The target is the enhancer of rudimentary homolog from Parachela, a small and highly conserved nuclear protein; the chain used here may be one domain of it. Its sequence is:
MAHTILLLQTTANPASRTYCDYETEDECLEGICRIFELNLRKSMPGEGSITYDIRDLYDFIDRLEDISIMVSQEPKGSPLYLPRGKQFIKEAIYELLLRVRNKQ

The site combines helix, strand and loop. Helical residues C33, L57, I93, L96 and L97 offer greasy surface, while E30, R34, E37, R41 and R55 surround it with charge. Beside them, I50, T51 and Y52 form a strand, and the loop residues G48, S49 and D53 and the tail residues R99 to R101 complete the site.

The binder is a nanobody of 126 residues, and it starts as:
QVQLVESGGGLVQAGGSLRLSCAASGRTFSDYSIGWFRQAPGKEREIVGAIRWDGDIIYYADSVRGRVTISRDYAQNTVYLQMNSLKPEDTAVYYCAAGRKDSPTFFPFQERYNYWGQGTQVTVSS

Here is the predicted structure of the unmutated complex.
Amino acid sequence: MAHTILLLQTTANPASRTYCDYETEDECLEGICRIFELNLRKSMPGEGSITYDIRDLYDFIDRLEDISIMVSQEPKGSPLYLPRGKQFIKEAIYELLLRVRNKQ
Amino acid sequence: QVQLVESGGGLVQAGGSLRLSCAASGRTFSDYSIGWFRQAPGKEREIVGAIRWDGDIIYYADSVRGRVTISRDYAQNTVYLQMNSLKPEDTAVYYCAAGRKDSPTFFPFQERYNYWGQGTQVTVSS
Repeated sequence: MAHTILLLQTTANPASRTYCDYETEDECLEGICRIFELNLRKSMPGEGSITYDIRDLYDFIDRLEDISIMVSQEPKGSPLYLPRGKQFIKEAIYELLLRVRNKQ
Repeated sequence: QVQLVESGGGLVQAGGSLRLSCAASGRTFSDYSIGWFRQAPGKEREIVGAIRWDGDIIYYADSVRGRVTISRDYAQNTVYLQMNSLKPEDTAVYYCAAGRKDSPTFFPFQERYNYWGQGTQVTVSS
């Protein structure tokens, strides 16, 4: 598990640049999904329940001006972070959906 | 916290339809998002679809897109999975699972589901 920094630019306007940090890569991926979730109503006109699948998330990521995550190579305070782009993020979220894990 | 019981499984011909029910007992049903998962013999458990605790957002997996509908009845504390145009590859044990609304995201990551039913068998014959 590795400290991870999300770098995000939602539109071509530089004022849309932002960042967030997370204690783990999985939490960062979940954070990206939360951002997508909060934007669902804006992207889908009409009323009632919104229905989506993984392709809607991929389209959301593709429409972003830029997105990357910086993944620490060690717990806390590591000076080395590996950058990951849109394709990595999409694949990682899909793999997270496929994981079989017991939670307590 | 919450107990879940699936029902409605059985044997059905390819092309047929089946409605599964997930009945919840215990504390407030409205505190939980409900996901439907399935596991075929020799395969990993996979998401089929999920409905957020407030019913406002619904996810469907690619493998079932266009063939399933999830609905939620708060008066009966029940979530339904309507499956149409069934195929032999839909044969599996189907589980419902509950995830708390205080989870970081609704997105149906299996690790966020803390309570699981015992499963109901669906068998689709060719």

Both chains are numbered sequentially as shown, not by an antibody scheme. The structures and the outcomes alike are computed, by modelling each complex and judging its interface; nothing here is measured. Each step changes the best design so far, and an edit is carried forward only if the result is predicted to improve on that design.

The first step is P104Y, in CDR3. The variant is predicted to bind much less strongly, and the edit is dropped. In the starting design, the backbone of P104 hydrogen-bonds to the target's R34; Y104 has only a glancing contact with it. Nearby, the binder's I57 loses L40 and F107 loses I54. Tyrosine is much bulkier than proline, so crowding may be the cause.

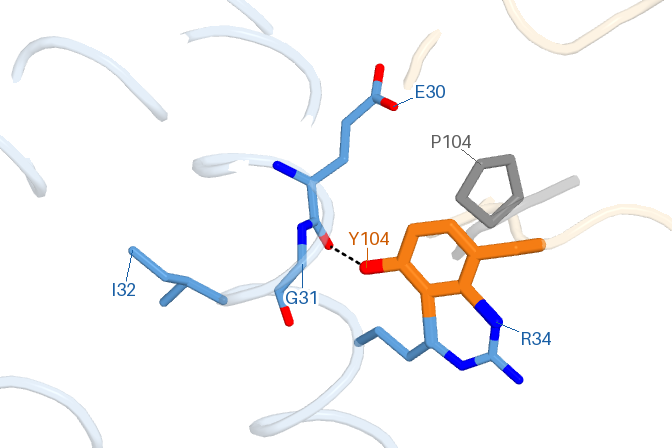
Close-up of P104Y, with the target's E30, G31, I32 and R34 drawn. The close-ups each come from a single predicted structure, whose polar contacts are dashed; some don't hold up in repeat predictions, and the text doesn't count them.

Next comes T105I, one residue along. Taken on its own, it is predicted to disfavor binding, and the design stays unchanged. T105 packs against the target's C33 and R34 and hydrogen-bonds to E37. Isoleucine has no hydroxyl, and I105 reaches E37 only through its backbone while packing on Y52. The whole pose shifts: P104 gains contacts with E30 and C33, but the salt bridge from the binder's R52 to E37 disappears. Losing a polar side chain beside charged residues probably contributes.

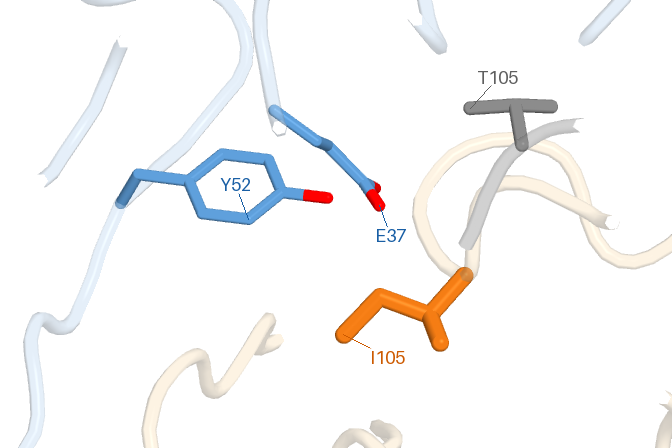
Close-up of T105I, with the old binder laid onto the new pose and the target's E37 and Y52 drawn.

S33A moves to CDR1. This variant of the binder is predicted to lose a great deal of affinity, so serine stays. S33 has no steady contact with the target, and with alanine the model cannot place the binder confidently. The contacts do not explain why so small an edit matters so much.

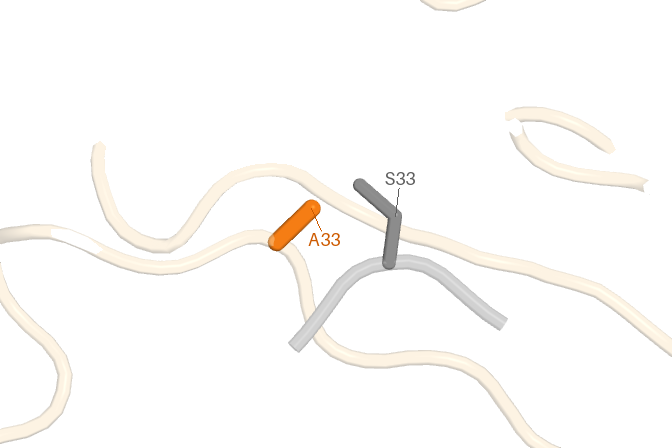
Close-up of S33A, where no target residue is close enough to be drawn.

F109Y returns to CDR3. It is predicted to be, relative to the best design so far, strongly detrimental to binding the target, and it is not kept. F109 sits among the target's E30, C33, I93, L96 and L97, a mostly greasy setting. Tyrosine keeps the aromatic ring but adds a polar hydroxyl, which may be poorly accommodated there; no reliable pose emerges.

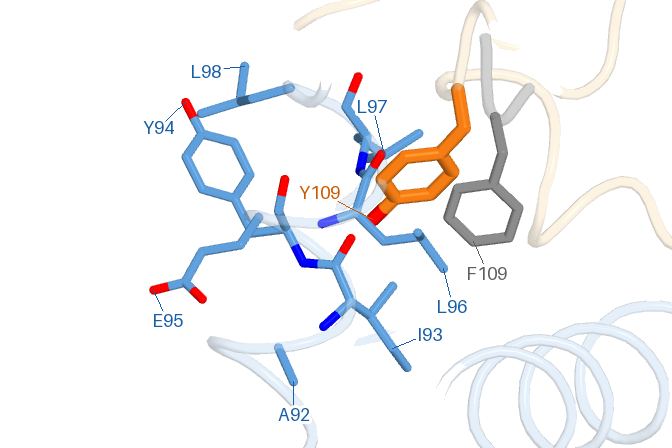
Close-up of F109Y, laid onto the earlier design's pose, with the target's A92 to L98 drawn.

D56R reverses a charge in CDR2. Per the model, it probably does not alter affinity for the target, and it is not carried forward. The binder's D56 forms a salt bridge with the target's R41 and pairs backbone to backbone with I50. R56 keeps the backbone pairing and packs on R41 despite the like charge. G55 loses its bond to S49, while F107 gains a backbone hydrogen bond to E37. Gains and losses may roughly cancel.

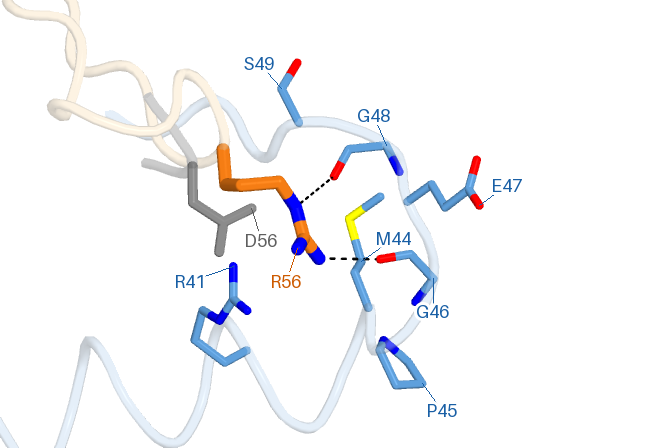
Close-up of D56R, with the target's R41 and M44 to S49 drawn.

R112L removes a charge near the end of CDR3. The variant is predicted to bind much less strongly, and arginine is retained. R112 makes a salt bridge with the target's E30. Leucine is uncharged and cannot replace it, a likely reason that the model loses its confident placement.

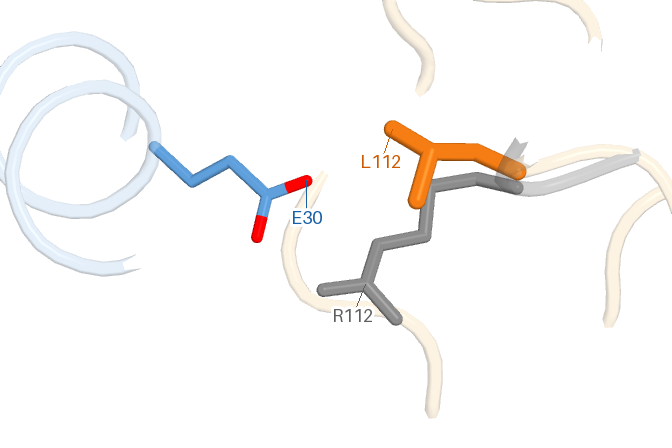
Close-up of R112L, laid onto the earlier design's pose, with the target's E30 drawn.

I58L swaps one greasy side chain for another in CDR2. Taken on its own, it is predicted to disfavor binding strongly, and it is set aside. I58 pairs through its backbone with the target's I50 and Y52. Leucine has the same backbone and a similar size, so the contacts do not explain why the predicted pose becomes unreliable.

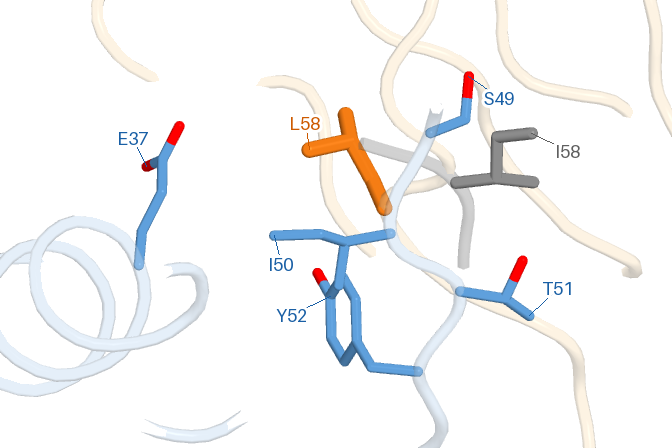
Close-up of I58L, laid onto the earlier design's pose, with the target's E37 and S49 to Y52 drawn.

P108D puts a negative charge into CDR3. The variant is predicted to lose much of its affinity, and proline remains. P108 packs against the target's L97. A charged aspartate is a poor partner for leucine, which may be why the binder no longer settles into a trusted position.

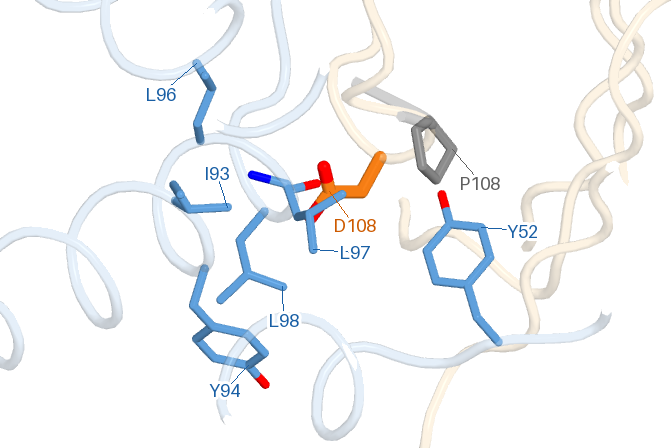
Close-up of P108D, laid onto the earlier design's pose, with the target's Y52, I93, Y94, L96, L97 and L98 drawn.

D56E goes back to CDR2 and keeps the charge while lengthening the side chain. It is predicted to be, relative to the best design so far, detrimental to binding the target, and it is dropped. Surprisingly, E56 preserves both the salt bridge with the target's R41 and the backbone pairing with I50. The losses lie elsewhere: D62 gives up its salt bridge with R55, F106 its backbone bond to E37, and F107 its contact with I54. The extra length may disturb the fit, but the contacts at this position do not show how.

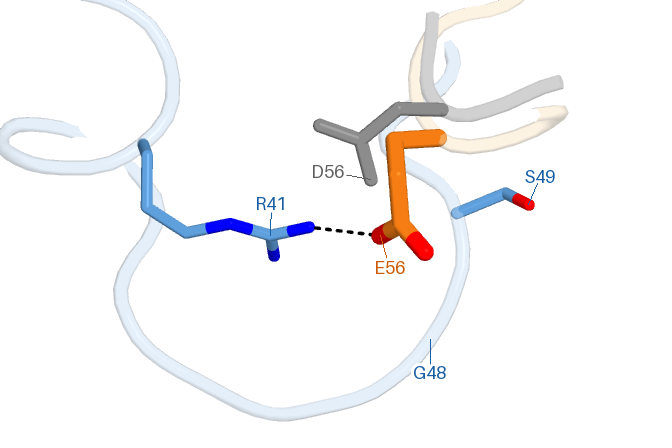
Close-up of D56E, with the target's R41, G48 and S49 drawn.

D56Y tries a large aromatic at the same position. Per the model, it probably lowers affinity for the target by a wide margin, and aspartate stays. The charge that pairs with the target's R41 is gone, and the modelled complex is no longer dependable. Tyrosine's bulk is a possible culprit, although arginine, also large, is tolerated here.

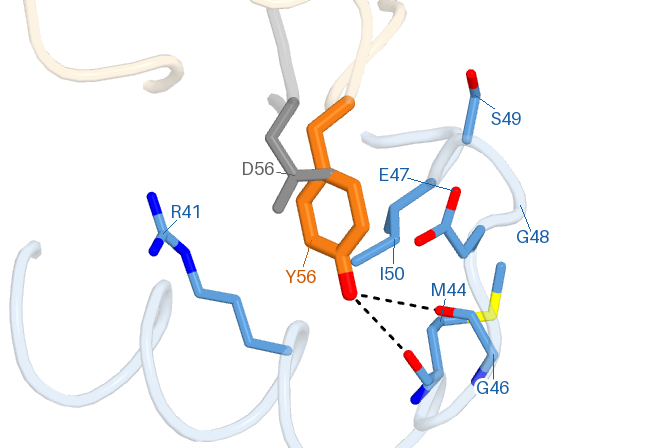
Close-up of D56Y, with the target's R41, M44 and G46 to I50 drawn.

F107R turns to the middle of CDR3. The variant is predicted to bind far less strongly, and it is rejected. F107 has the broadest greasy contact in the interface, touching the target's C33, F36, Y52, I54, L57, I93 and L97. Arginine brings a positive charge to those surroundings, a likely reason that the pose cannot be trusted.

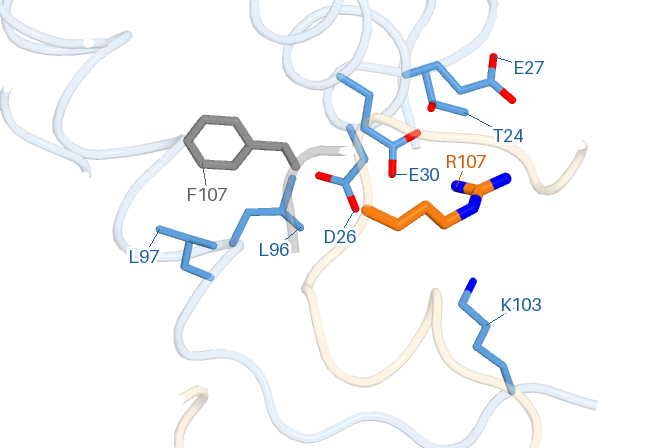
Close-up of F107R, laid onto the earlier design's pose, with the target's T24, D26, E27, E30, L96, L97 and K103 drawn.

F107W keeps the position aromatic. Taken on its own, it too is predicted to disfavor binding strongly, and phenylalanine holds its place. Tryptophan is greasy enough for C33, L57 and I93 on the target, but it is larger than phenylalanine. With no confident placement to inspect, a pocket too tight for it is only an inference.

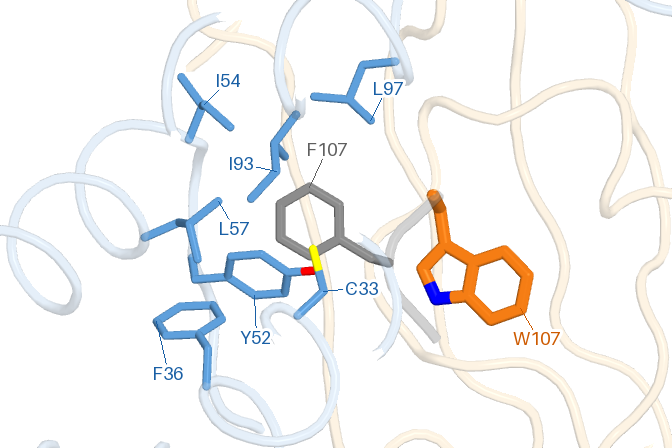
Close-up of F107W, laid onto the earlier design's pose, with the target's C33, F36, Y52, I54, L57, I93 and L97 drawn.

I57P shifts to CDR2. This variant is predicted to lose a large share of its affinity, and it goes no further. I57 packs on the target's L40 and Y52. Proline is smaller and offers less greasy surface, which may be part of the problem; the model finds no convincing pose.

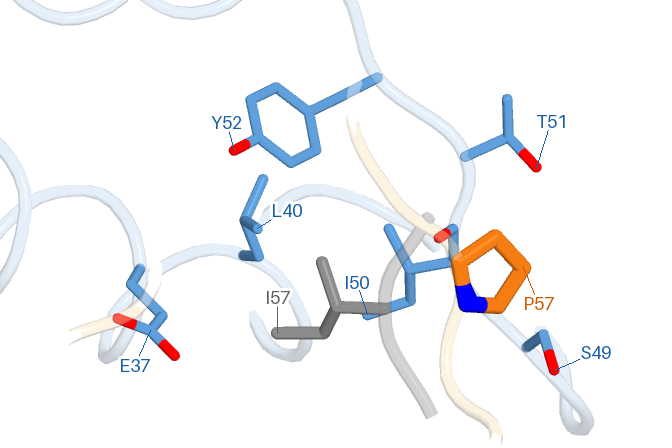
Close-up of I57P, laid onto the earlier design's pose, with the target's E37, L40 and S49 to Y52 drawn.

F107S shrinks the central CDR3 side chain. It is predicted to be, relative to the best design so far, severely detrimental to binding the target, and it is discarded. Serine is small and polar, so it probably cannot fill the space that F107 occupies among the target's C33, I54, L57, I93 and L97. Again the predicted complex is not well defined.

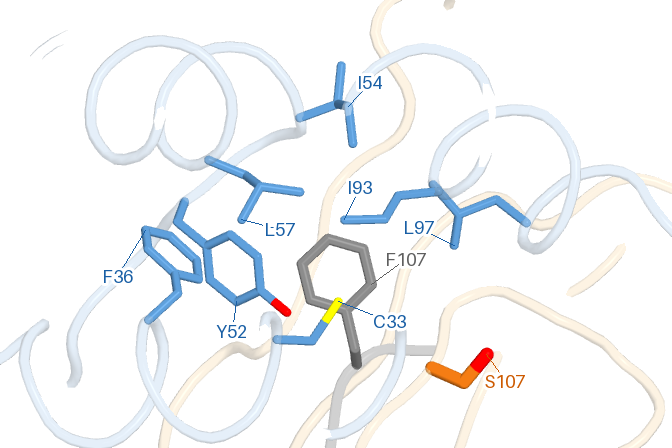
Close-up of F107S, laid onto the earlier design's pose, with the target's C33, F36, Y52, I54, L57, I93 and L97 drawn.

N114T lies at the far end of CDR3. Per the model, it probably lowers affinity for the target sharply, and asparagine is kept. N114 has no steady contact with the target in the starting design, and the variant yields no confident arrangement. Nothing in the contacts accounts for the size of the effect.

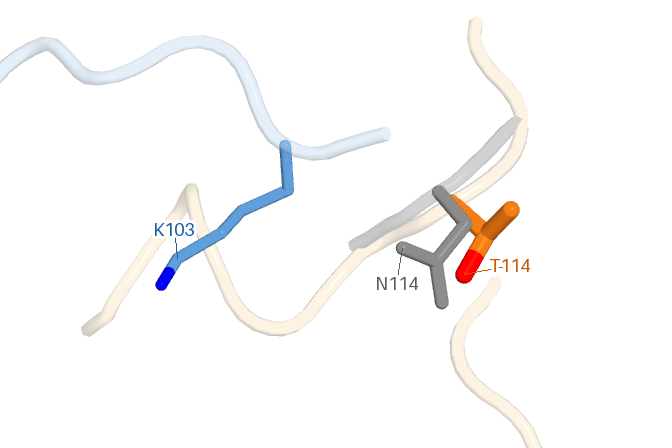
Close-up of N114T, laid onto the earlier design's pose, with the target's K103 drawn.

D56S removes the charge from the CDR2 position without adding bulk. The variant is predicted to bind less strongly, and it is not adopted. S56 keeps the backbone pairing with the target's I50 but loses the salt bridge with R41. The binder's R52 now sits near R41 with like charge, and F107 loses I54. The missing negative charge may contribute, though D56R shows that the salt bridge is not indispensable.

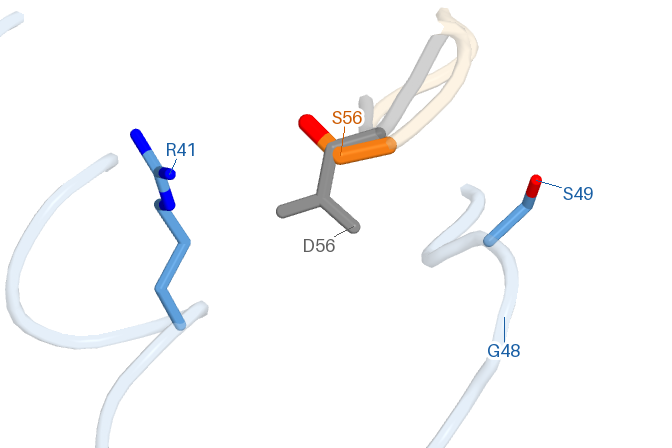
Close-up of D56S, with the target's R41, G48 and S49 drawn.

G99R adds a long, positively charged side chain early in CDR3. Taken on its own, it is predicted to favor binding, and it is carried forward, so the best design so far now contains R99. Neither G99 nor the binder's R99 has a steady contact with the target. Elsewhere F107 gains a backbone hydrogen bond to the target's E37, while R52 loses its salt bridge with that residue. These mixed changes do not clearly explain the gain.

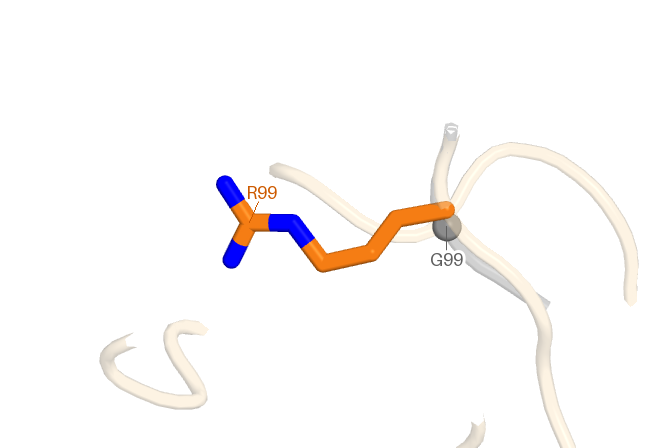
Close-up of G99R, where no target residue is close enough to be drawn.

G55E, in CDR2, is built on the G99R design. The variant is predicted to lose affinity, and glycine stays. The backbone of G55 hydrogen-bonds to the target's S49; E55 has no steady contact. R65 gains a salt bridge with the target's D56, evidently not enough to compensate. Glutamate's bulk and charge, where glycine had no side chain, may be what costs the bond to S49.

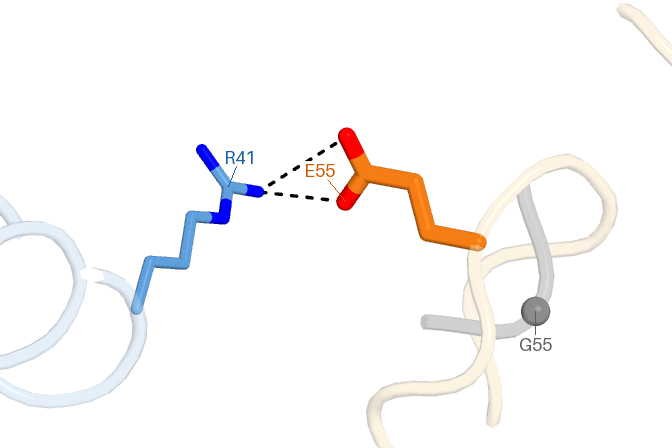
Close-up of G55E, with the target's R41 drawn.

I57Y also starts from the G99R design. It is predicted to be, relative to the best design so far, beneficial for binding the target, and it is carried forward alongside G99R. I57 packs only on the target's Y52 in that design. Y57 keeps this contact, adds packing on E37 and I50, and its side chain hydrogen-bonds to the backbone of E37. Tyrosine's larger aromatic surface and polar hydroxyl probably both help.

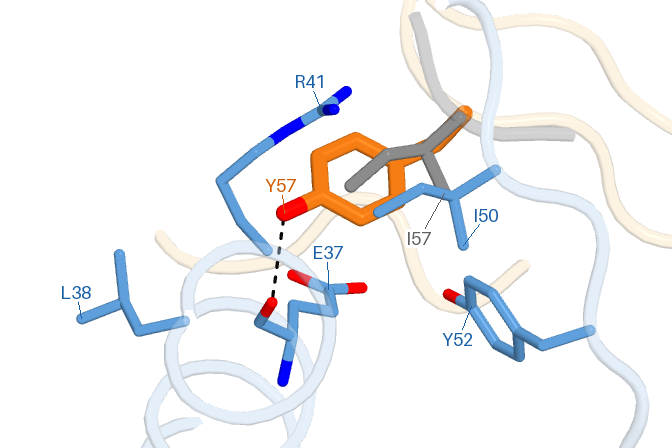
Close-up of I57Y, with the target's E37, L38, R41, I50 and Y52 drawn.

The best design overall carries G99R and I57Y, and is predicted to be far better than the start:
QVQLVESGGGLVQAGGSLRLSCAASGRTFSDYSIGWFRQAPGKEREIVGAIRWDGDYIYYADSVRGRVTISRDYAQNTVYLQMNSLKPEDTAVYYCAARRKDSPTFFPFQERYNYWGQGTQVTVSS

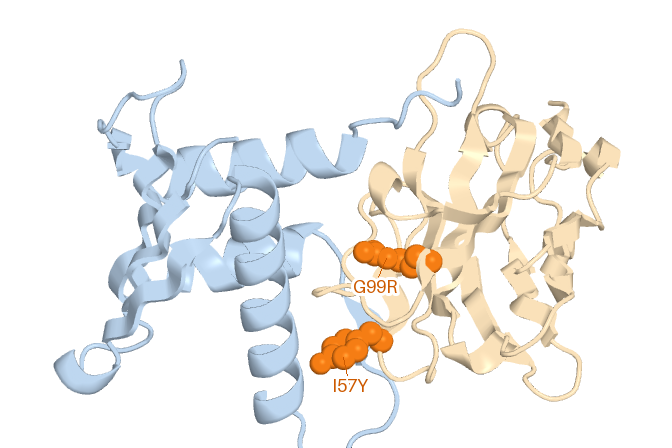
The whole final complex, with the target pale blue, the binder pale orange, and the side chains that differ from the start as orange spheres.

For this target, the predictions favor a binder with a greasy CDR3 core framed by well-placed polar and charged groups. F107 is the clearest case: arginine, tryptophan and serine are all predicted to do far worse there, which suggests a need for something aromatic, uncharged and no larger than phenylalanine. F109 also appears to need a purely greasy ring, and P108 should not become acidic beside the target's L97. Around this core, T105 suits the polar setting near E37, R112 supplies the positive charge that E30 seems to want, and P104 is best not replaced by a bulky tyrosine.

In CDR2, the predictions favor tyrosine at 57, where it reaches both Y52 and the backbone of E37, and disfavor proline. Glycine at 55 is preferred to glutamate. Position 56 is subtler: aspartate does at least as well as anything tried, arginine is about equal, and glutamate, serine and tyrosine are predicted to be worse, so the salt bridge with R41 cannot be the whole story. I58 is best left alone, even against leucine.

Some lessons lie beyond direct contact. Arginine at 99 is favored without touching the target, while S33 and N114 tolerate their tested replacements poorly for reasons the contacts do not reveal. A residue that looks idle in the model is therefore not necessarily free to change.